# Mutating a nanobody against a calcineurin-like phosphoesterase

The target is a calcineurin-like phosphoesterase domain-containing protein from the TACK group, possibly a single domain of it.

Target sequence: MVGLKVLALSDIHRSVYMVKKALEFAAANALEVVTCSGDFQSLEAIKVLSGFKGKVFAVPGNMDGGEELEALEEAGVSLHGKVAEHGGFLFAGAGALNFKWALQAVTSQLNNIEPNKFVFITHYPPKDSKVDVAFNLAHVGSSSVREFIESYRPAVCLCGHIHEARGVDWLGETLLVNPGPLARGYAAIVDVAKRQAELIEVGTLE

Starting nanobody, numbered sequentially along the chain: DVQLQASGGGSVQAGGSLRLSCVASQNVFGIALTGWYRQVPGSQRERVALILFNYKEYAGSVEGRFTISRDNAKNSIYLQMNNLKPEDSAVYYCRALGFGEYWGQGTQVTVSS

Structure prediction before any mutation:
């Protein structure tokens, strides 16, 4: 079985330094794909991420605006509202900017799906999971993301947004991964075919 | 490939209005990040307005005066420019980005005092 390992990032929050550390980590561990579930808030962070020699897929977060999306699109790393193939795997993305439109655009592009080879990258976690629990124990994720996962059953859903909900969970047979904020050095290594995730730290805060 | 044709520029006195149009050779404006940019000779192009489906964003210098819109049936986007100022004088370019990058040829806007 051909596997694919991804370094999953989210919630950059202007930390160009931690993006550099994440890319050094990816190179040192021969990880050819890096993903980012959004909240860059820095054009320089996008530029640094886009310089990775392997494959980059990114979506904007809720703190990102038109400037960040434009930079992602110019760099050719935006998956926002798009479906792409890489290494025999299908990747689809819907970030927070005009989120409902992005989901509709992805849905209209989807064809026959092979569950073990489909990765969904989004900003908001699916509602009612371990990855959408806020400090007050409320579930604050997206019902639309949950419904998409139930309908299209990706092997893996990579999300972010809820910093305190860093972790992994399952929705049906879909592995849910919230790597936590890269701003604090958090990331995850995800084996897509095996539906396994390792929560890691890629560096030390300055 | 996709071709963009910009038009509607011209000369106007300060306080006046103009409406720019951009027609695409294919249906691209309904799905791509699109918008208007402007350039004064010797300067870099600056973003004026963006549209993606129903999301719109404007540069602070034009917000409240300019309105971007889209007509999918005509494969067109527009920029309605009201209360024009001399500093709005520039060549205006339309752009589509996301499924390739395409620019219109530009249309000159000149606002006199």
């Amino acid at each position: 079985m051909v596997g694919l390992k991804v370094l999953a990032l989210s919630d950059i929050h202007r930390s160009v330094y931690m993006v550099k550390k994440a890319l050094e980590f990816a190179a040192a561990n021969a990880l050819e794909v890096v993903t980012c579930s959004g909240d860059f808030q820095s054009l320089e962070a996008i530029k640094v991420l886009s310089g990775f020699k392997g494959k980059v897929f990114a979506v904007p977060g809720n703190m990102d605006g038109g400037e960040e999306l434009e930079a992602l699109e110019e760099a050719g790393v935006s998956l926002h509202g798009k479906v792409a193939e890489h290494g025999g795997f299908l990747f689809a993305g819907a970030g927070a900017l005009n989120f409902k439109w992005a989901l509709q655009a992805v849905t209209s592009q989807l064809n026959n799906i092979e569950p073990n080879k489909f990765v969904f990258i989004t900003h908001y976690p699916p509602k009612d999971s371990k990855v959408d629990v806020a400090f007050n124990l409320a579930h604050v994720g997206s019902s639309s993301v949950r419904e998409f996962i139930e309908s299209y059953r990706p092997a893996v859903c990579l999300c972010g947004h809820i910093h305190e909900a860093r972790g992994v969970d399952w929705l049906g047979e879909t592995l849910l991964v919230n790597p936590g904020p890269l701003a604090r050095g958090y990331a995850a290594i995800v084996d897509v075919a095996k539906r396994q995730a390792e929560l890691i730290e890629v560096g030390t805060l300055e | 490939d996709v071709q963009l044709q910009a038009s509607g520029g011209g000369s106007v006195q300060a306080g006046g209005s103009l409406r720019l149009s951009c027609v695409a050779s294919q249906n691209v404006f309904g799905i791509a990040l699109t918008g208007w940019y402007r350039q004064v000779p010797g300067s870099q192009r600056e973003r004026v307005a963006l549209i993606l489906f129903n999301y719109k964003e404007y540069a602070g210098s034009v917000e409240g005066r300019f309105t971007i819109s889209r007509d999918n049936a005509k494969n067109s986007i527009y920029l309605q420019m009201n209360n024009l100022k001399p500093e709005d004088s520039a060549v205006y370019y339309c752009r589509a980005l996301g499924f390739g990058e395409y620019w219109g040829q530009g249309t000159q806007v000149t606002v006199s005092s």

All structures and outcomes below were predicted by a model, and none was measured in an experiment.

## Variant 1: L97I

The nanobody's L97, in CDR3, packed against the target's helical residues E73 and E74. Replacing it with isoleucine left predicted binding about the same, so the starting design remained the parent sequence. I97 touched the same glutamates, suggesting that either isomer could cover the nonpolar stems of their side chains.

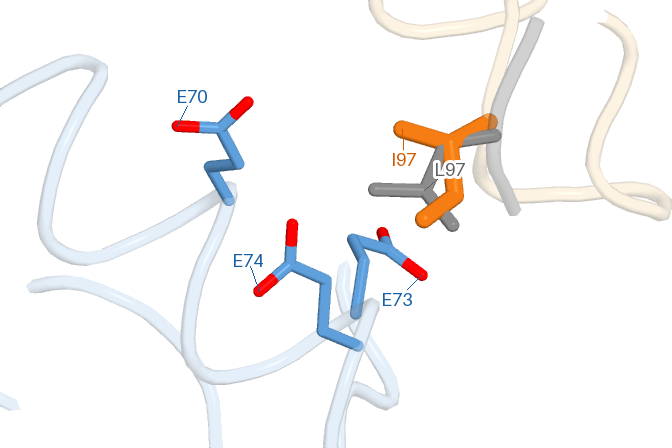
L97I beside target E70, E73 and E74, with the old side chain in gray, the new one in orange and the target's residues in blue. The close-ups each come from a single predicted structure, whose polar contacts are dashed; the text goes by what most predictions agree on, which may be fewer bonds.

## Variant 2: E57F

In CDR2, E57 formed a hydrogen bond with the backbone of target G66. The phenylalanine variant ranked level with the parent sequence and was not kept. F57 lay against target G66 and E67. The nanobody's L52 gained contact with target L69, while its Y55 left target N98 for G65 and G66. The new packing may have just offset the lost interactions.

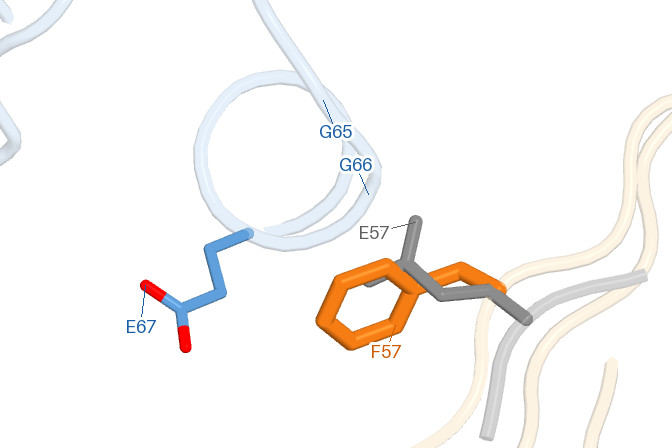
E57F with target G65, G66 and E67.

## Variant 3: F53G and E101Q

F53 in CDR2 rested on target W101, while the nanobody's E101, in CDR3, had no persistent contact. With both mutated, the nanobody was predicted to bind much more tightly, and this variant became the parent sequence.

G53 only grazed target N98 and W101, and Q101 hydrogen-bonded to the backbone of target E74. Glycine may have let CDR2 settle more comfortably, and glutamine removed a negative charge near an acidic helix. Neither mutation was tried alone, so the credit could not be divided.

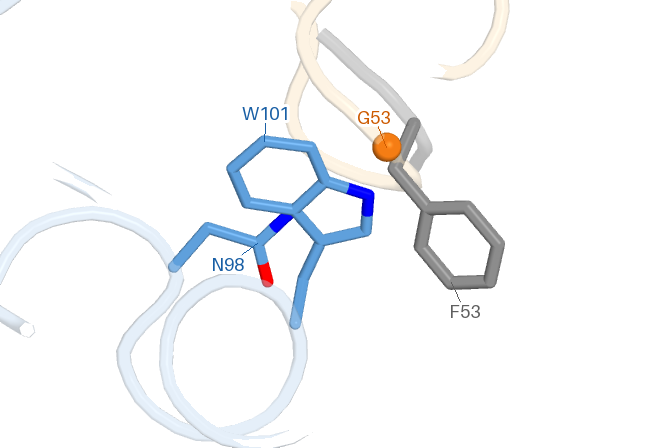
F53G with target N98 and W101.

## Variant 4: N54D

N54 in CDR2 made only a glancing contact with target N98. Aspartate was predicted to improve binding and joined the parent sequence. D54 formed a hydrogen bond with N98, which probably explained the gain: a carboxylate is a strong acceptor for an asparagine's amide hydrogens.

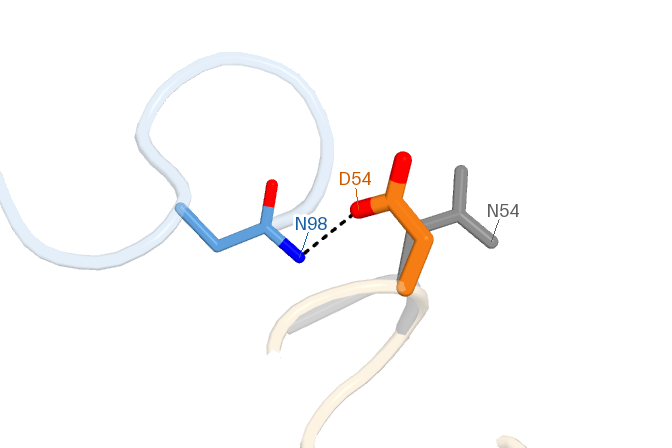
N54D with target N98.

## Variant 5: L97I

In the updated parent sequence, the nanobody's L97 touched target E70 as well as E73 and E74. Isoleucine made no appreciable difference to the ranking and was set aside. I97 retained E73 and E74 but lost E70, implying that this extra contact contributed little.

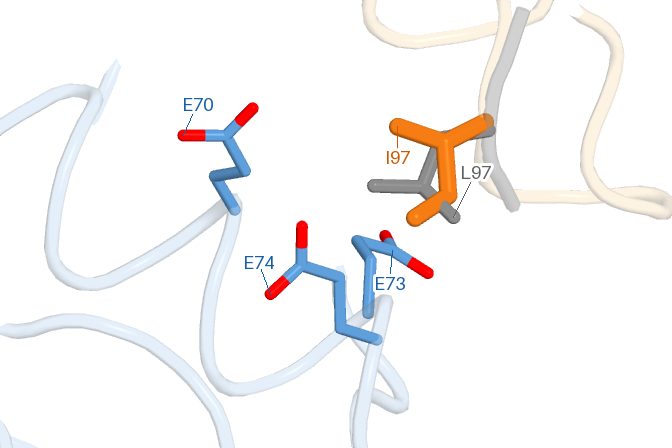
L97I with target E70, E73 and E74.

## Variant 6: A32S

A32 in CDR1 had no lasting contact with the target. The predicted effect of serine was positive, and the mutation was carried forward. S32 made no lasting contact either, so the contacts did not explain the gain. Its hydroxyl might have helped to steady the loop.

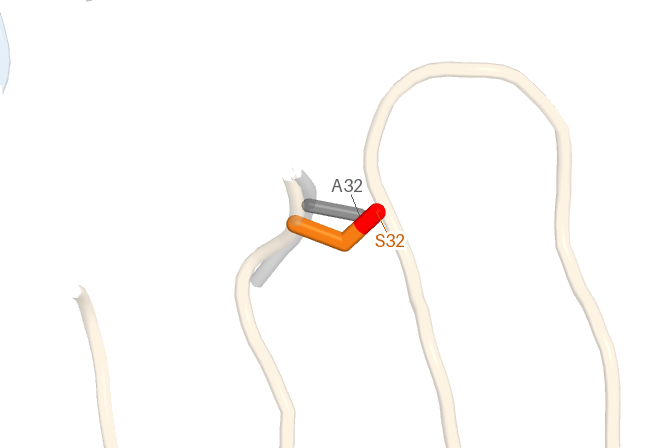
A32S, with no target residue close enough to be drawn.

## Variant 7: G98Y

The backbone of G98 in CDR3 hydrogen-bonded to K82, on a strand of the target. Tyrosine made the nanobody far less likely to bind, by the model, and was discarded. Y98 lost that bond and found no stable contact in its place. Because glycine fits tight spaces and adopts unusual backbone angles, adding a side chain may have displaced the loop.

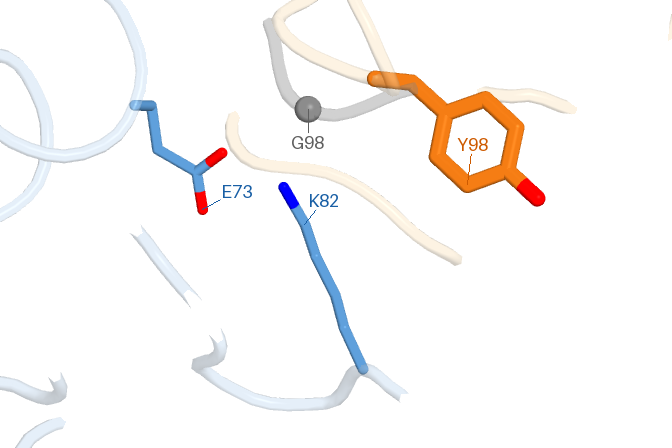
G98Y with target E73 and K82.

## Variant 8: L97I

This mutation was next made in the parent sequence containing S32, where the nanobody's L97 still lay against target E70, E73 and E74. Predicted binding was essentially unchanged, and leucine stayed. I97 again touched only E73 and E74, so the position appeared to tolerate this swap in every background tried.

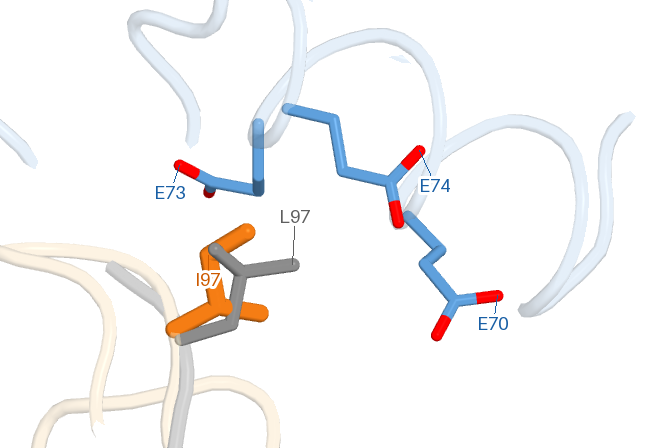
L97I with target E70, E73 and E74.

## Variant 9: L52V

L52 in CDR2 packed against target W101 and made a backbone hydrogen bond to target N98. The valine variant ranked far lower and was dropped.

V52 preserved both interactions and also touched target L69, while the nanobody's L97 lost E70. That loss had been harmless with L97I, so the contacts offered little explanation. Valine, shorter and branched closer to the backbone, may have fitted the space less well.

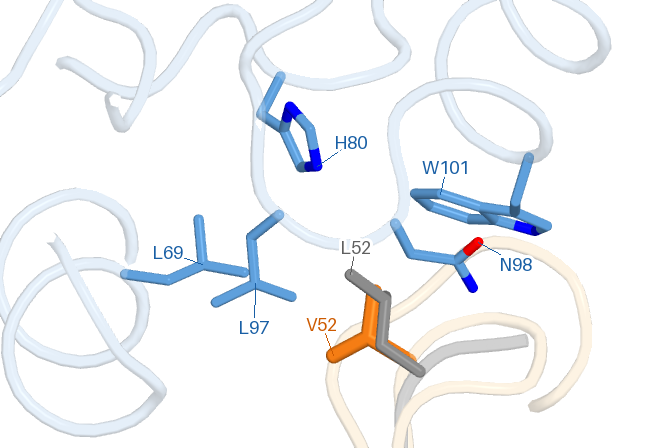
L52V with target L69, H80, L97, N98 and W101.

## Variant 10: G98N

Here asparagine replaced the CDR3 glycine whose backbone bonded to target K82. It was predicted to impair binding severely, leaving the parent sequence in place. The new residue merely brushed target E73 and K82, without the hydrogen bond. Even a modest polar side chain thus seemed incompatible with the loop's arrangement.

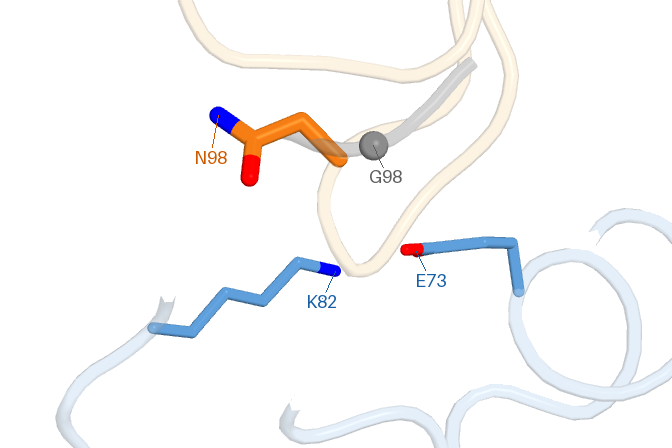
G98N with target E73 and K82.

## Variant 11: L52Q

Glutamine replaced the CDR2 leucine that contacted target N98 and W101. The variant was predicted to bind much more weakly and was not retained.

Q52 kept both contacts, and the nanobody's Y55 gained a hydrogen bond to the backbone of target G66. However, the nanobody lost the bond from its G30 backbone to target W101, the bond from D54 to target N98, and the packing of its L97 on target E70. A polar amide probably suited this largely hydrophobic spot poorly and unsettled its neighbors.

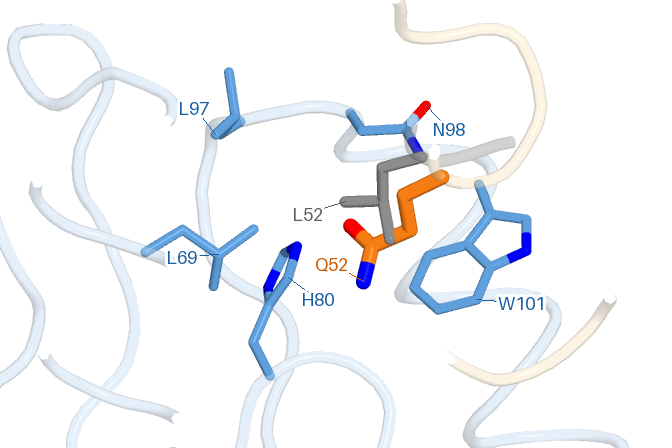
L52Q with target L69, H80, L97, N98 and W101.

## Variant 12: L52S and G98N

These mutations replaced both the leucine against target N98 and W101 and the glycine bonded to target K82. Their predicted effect was strongly negative, and neither was kept. The model could not place the nanobody reliably, so no new contacts could be read. G98N had already ranked far lower alone, leaving the role of L52S unknown.

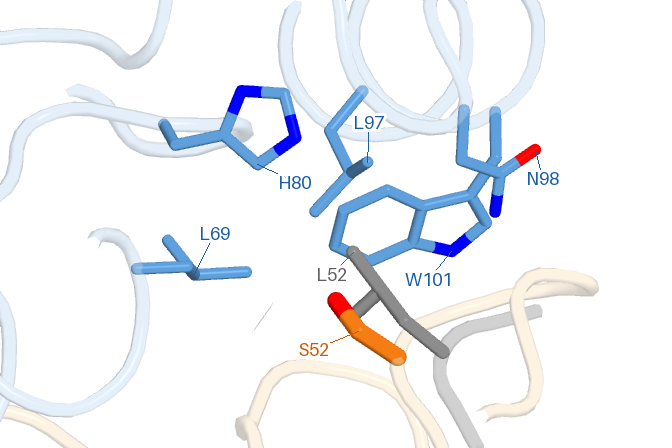
L52S with target L69, H80, L97, N98 and W101.

## Variant 13: R95Q

R95 in CDR3 formed salt bridges with target E70 and E74 and also packed against E74. With glutamine, the ranking fell steeply, so arginine stayed. Q95 lost the salt bridges and only skimmed E70. The acidic helix most likely needed arginine's positive charge and reach.

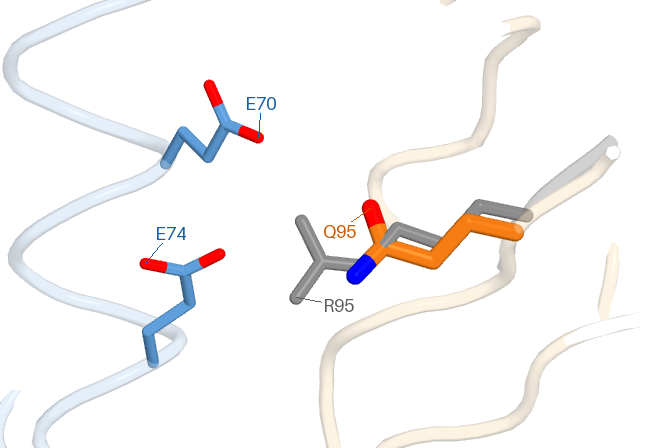
R95Q with target E70 and E74.

## Variant 14: I31R and G98L

I31 in CDR1 lightly touched target W101, and G98 supplied the backbone bond to target K82. The double mutant was less likely to bind, by the model, and did not replace the parent sequence.

R31 remained at the fringe of W101. L98 had no stable contact, and the nanobody's F99 lost its packing against K82. Disruption around K82 was the likelier cause, given the other glycine replacements, although neither mutation was isolated.

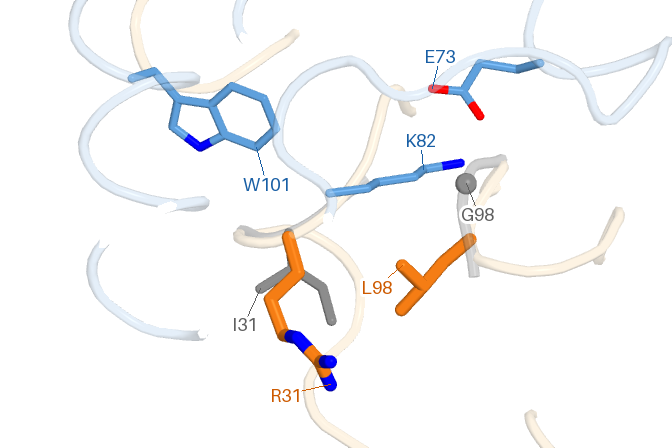
G98L and I31R with target E73, K82 and W101.

## Variant 15: L52M and D54S

In CDR2, L52 packed against target W101, and both its backbone and D54 hydrogen-bonded to target N98. This pair of mutations ranked far lower and was not adopted.

M52 kept its backbone bond and touched target L69, H80, L97 and W101, while S54 was left with a faint contact to N98. Losing aspartate's bond, losing leucine's shape, or both could have been responsible. Broader packing did not guarantee a better prediction.

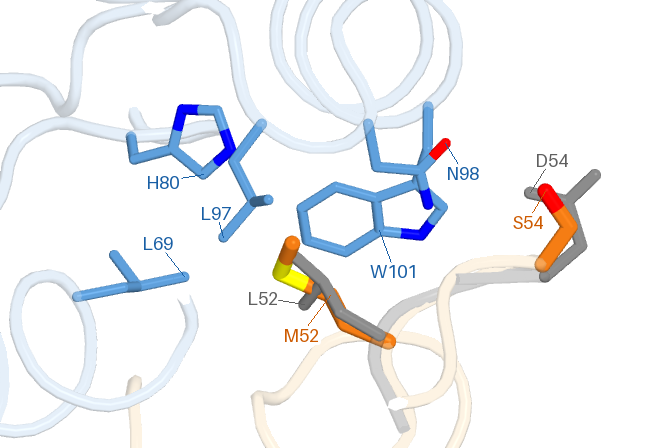
L52M and D54S with target L69, H80, L97, N98 and W101.

## The final design

Variant 6, carrying A32S, F53G, N54D and E101Q, was the best design. It ranked far higher than the starting nanobody, and its interface was predicted with confidence.

Final sequence: DVQLQASGGGSVQAGGSLRLSCVASQNVFGISLTGWYRQVPGSQRERVALILGDYKEYAGSVEGRFTISRDNAKNSIYLQMNNLKPEDSAVYYCRALGFGQYWGQGTQVTVSS

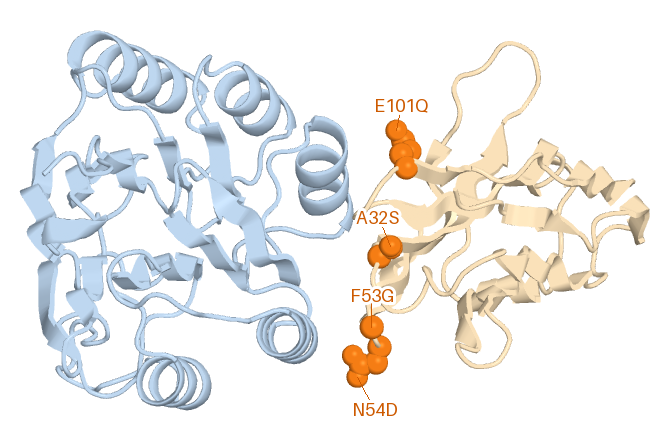
The final complex, with the target in pale blue, the nanobody in pale orange and the side chains that differ from the start as orange spheres.

## What the predictions favored

Against the target's acidic helices, the predictions favored a long, positive side chain at nanobody position 95, bridging E70 and E74, with leucine or isoleucine at 97. The nanobody's L33, Y37, R47 and L50 also contacted this surface but were never varied. Position 57 accepted either glutamate or phenylalanine.

At target K82, the model preferred glycine at nanobody position 98, with F99 packing alongside. Around target N98 and W101, it preferred leucine at 52 and a hydrogen-bond acceptor, aspartate, at 54, with the nanobody's Y55 and G30 backbone adding contacts. S32 was favored despite lacking a steady contact, as were G53 and Q101 when introduced together. Q101's bond to target E74 was not among the final design's steady contacts.

The changes to avoid, by these predictions, were neutralizing the nanobody's R95, adding a side chain at G98, and replacing L52, even with a residue as similar as valine.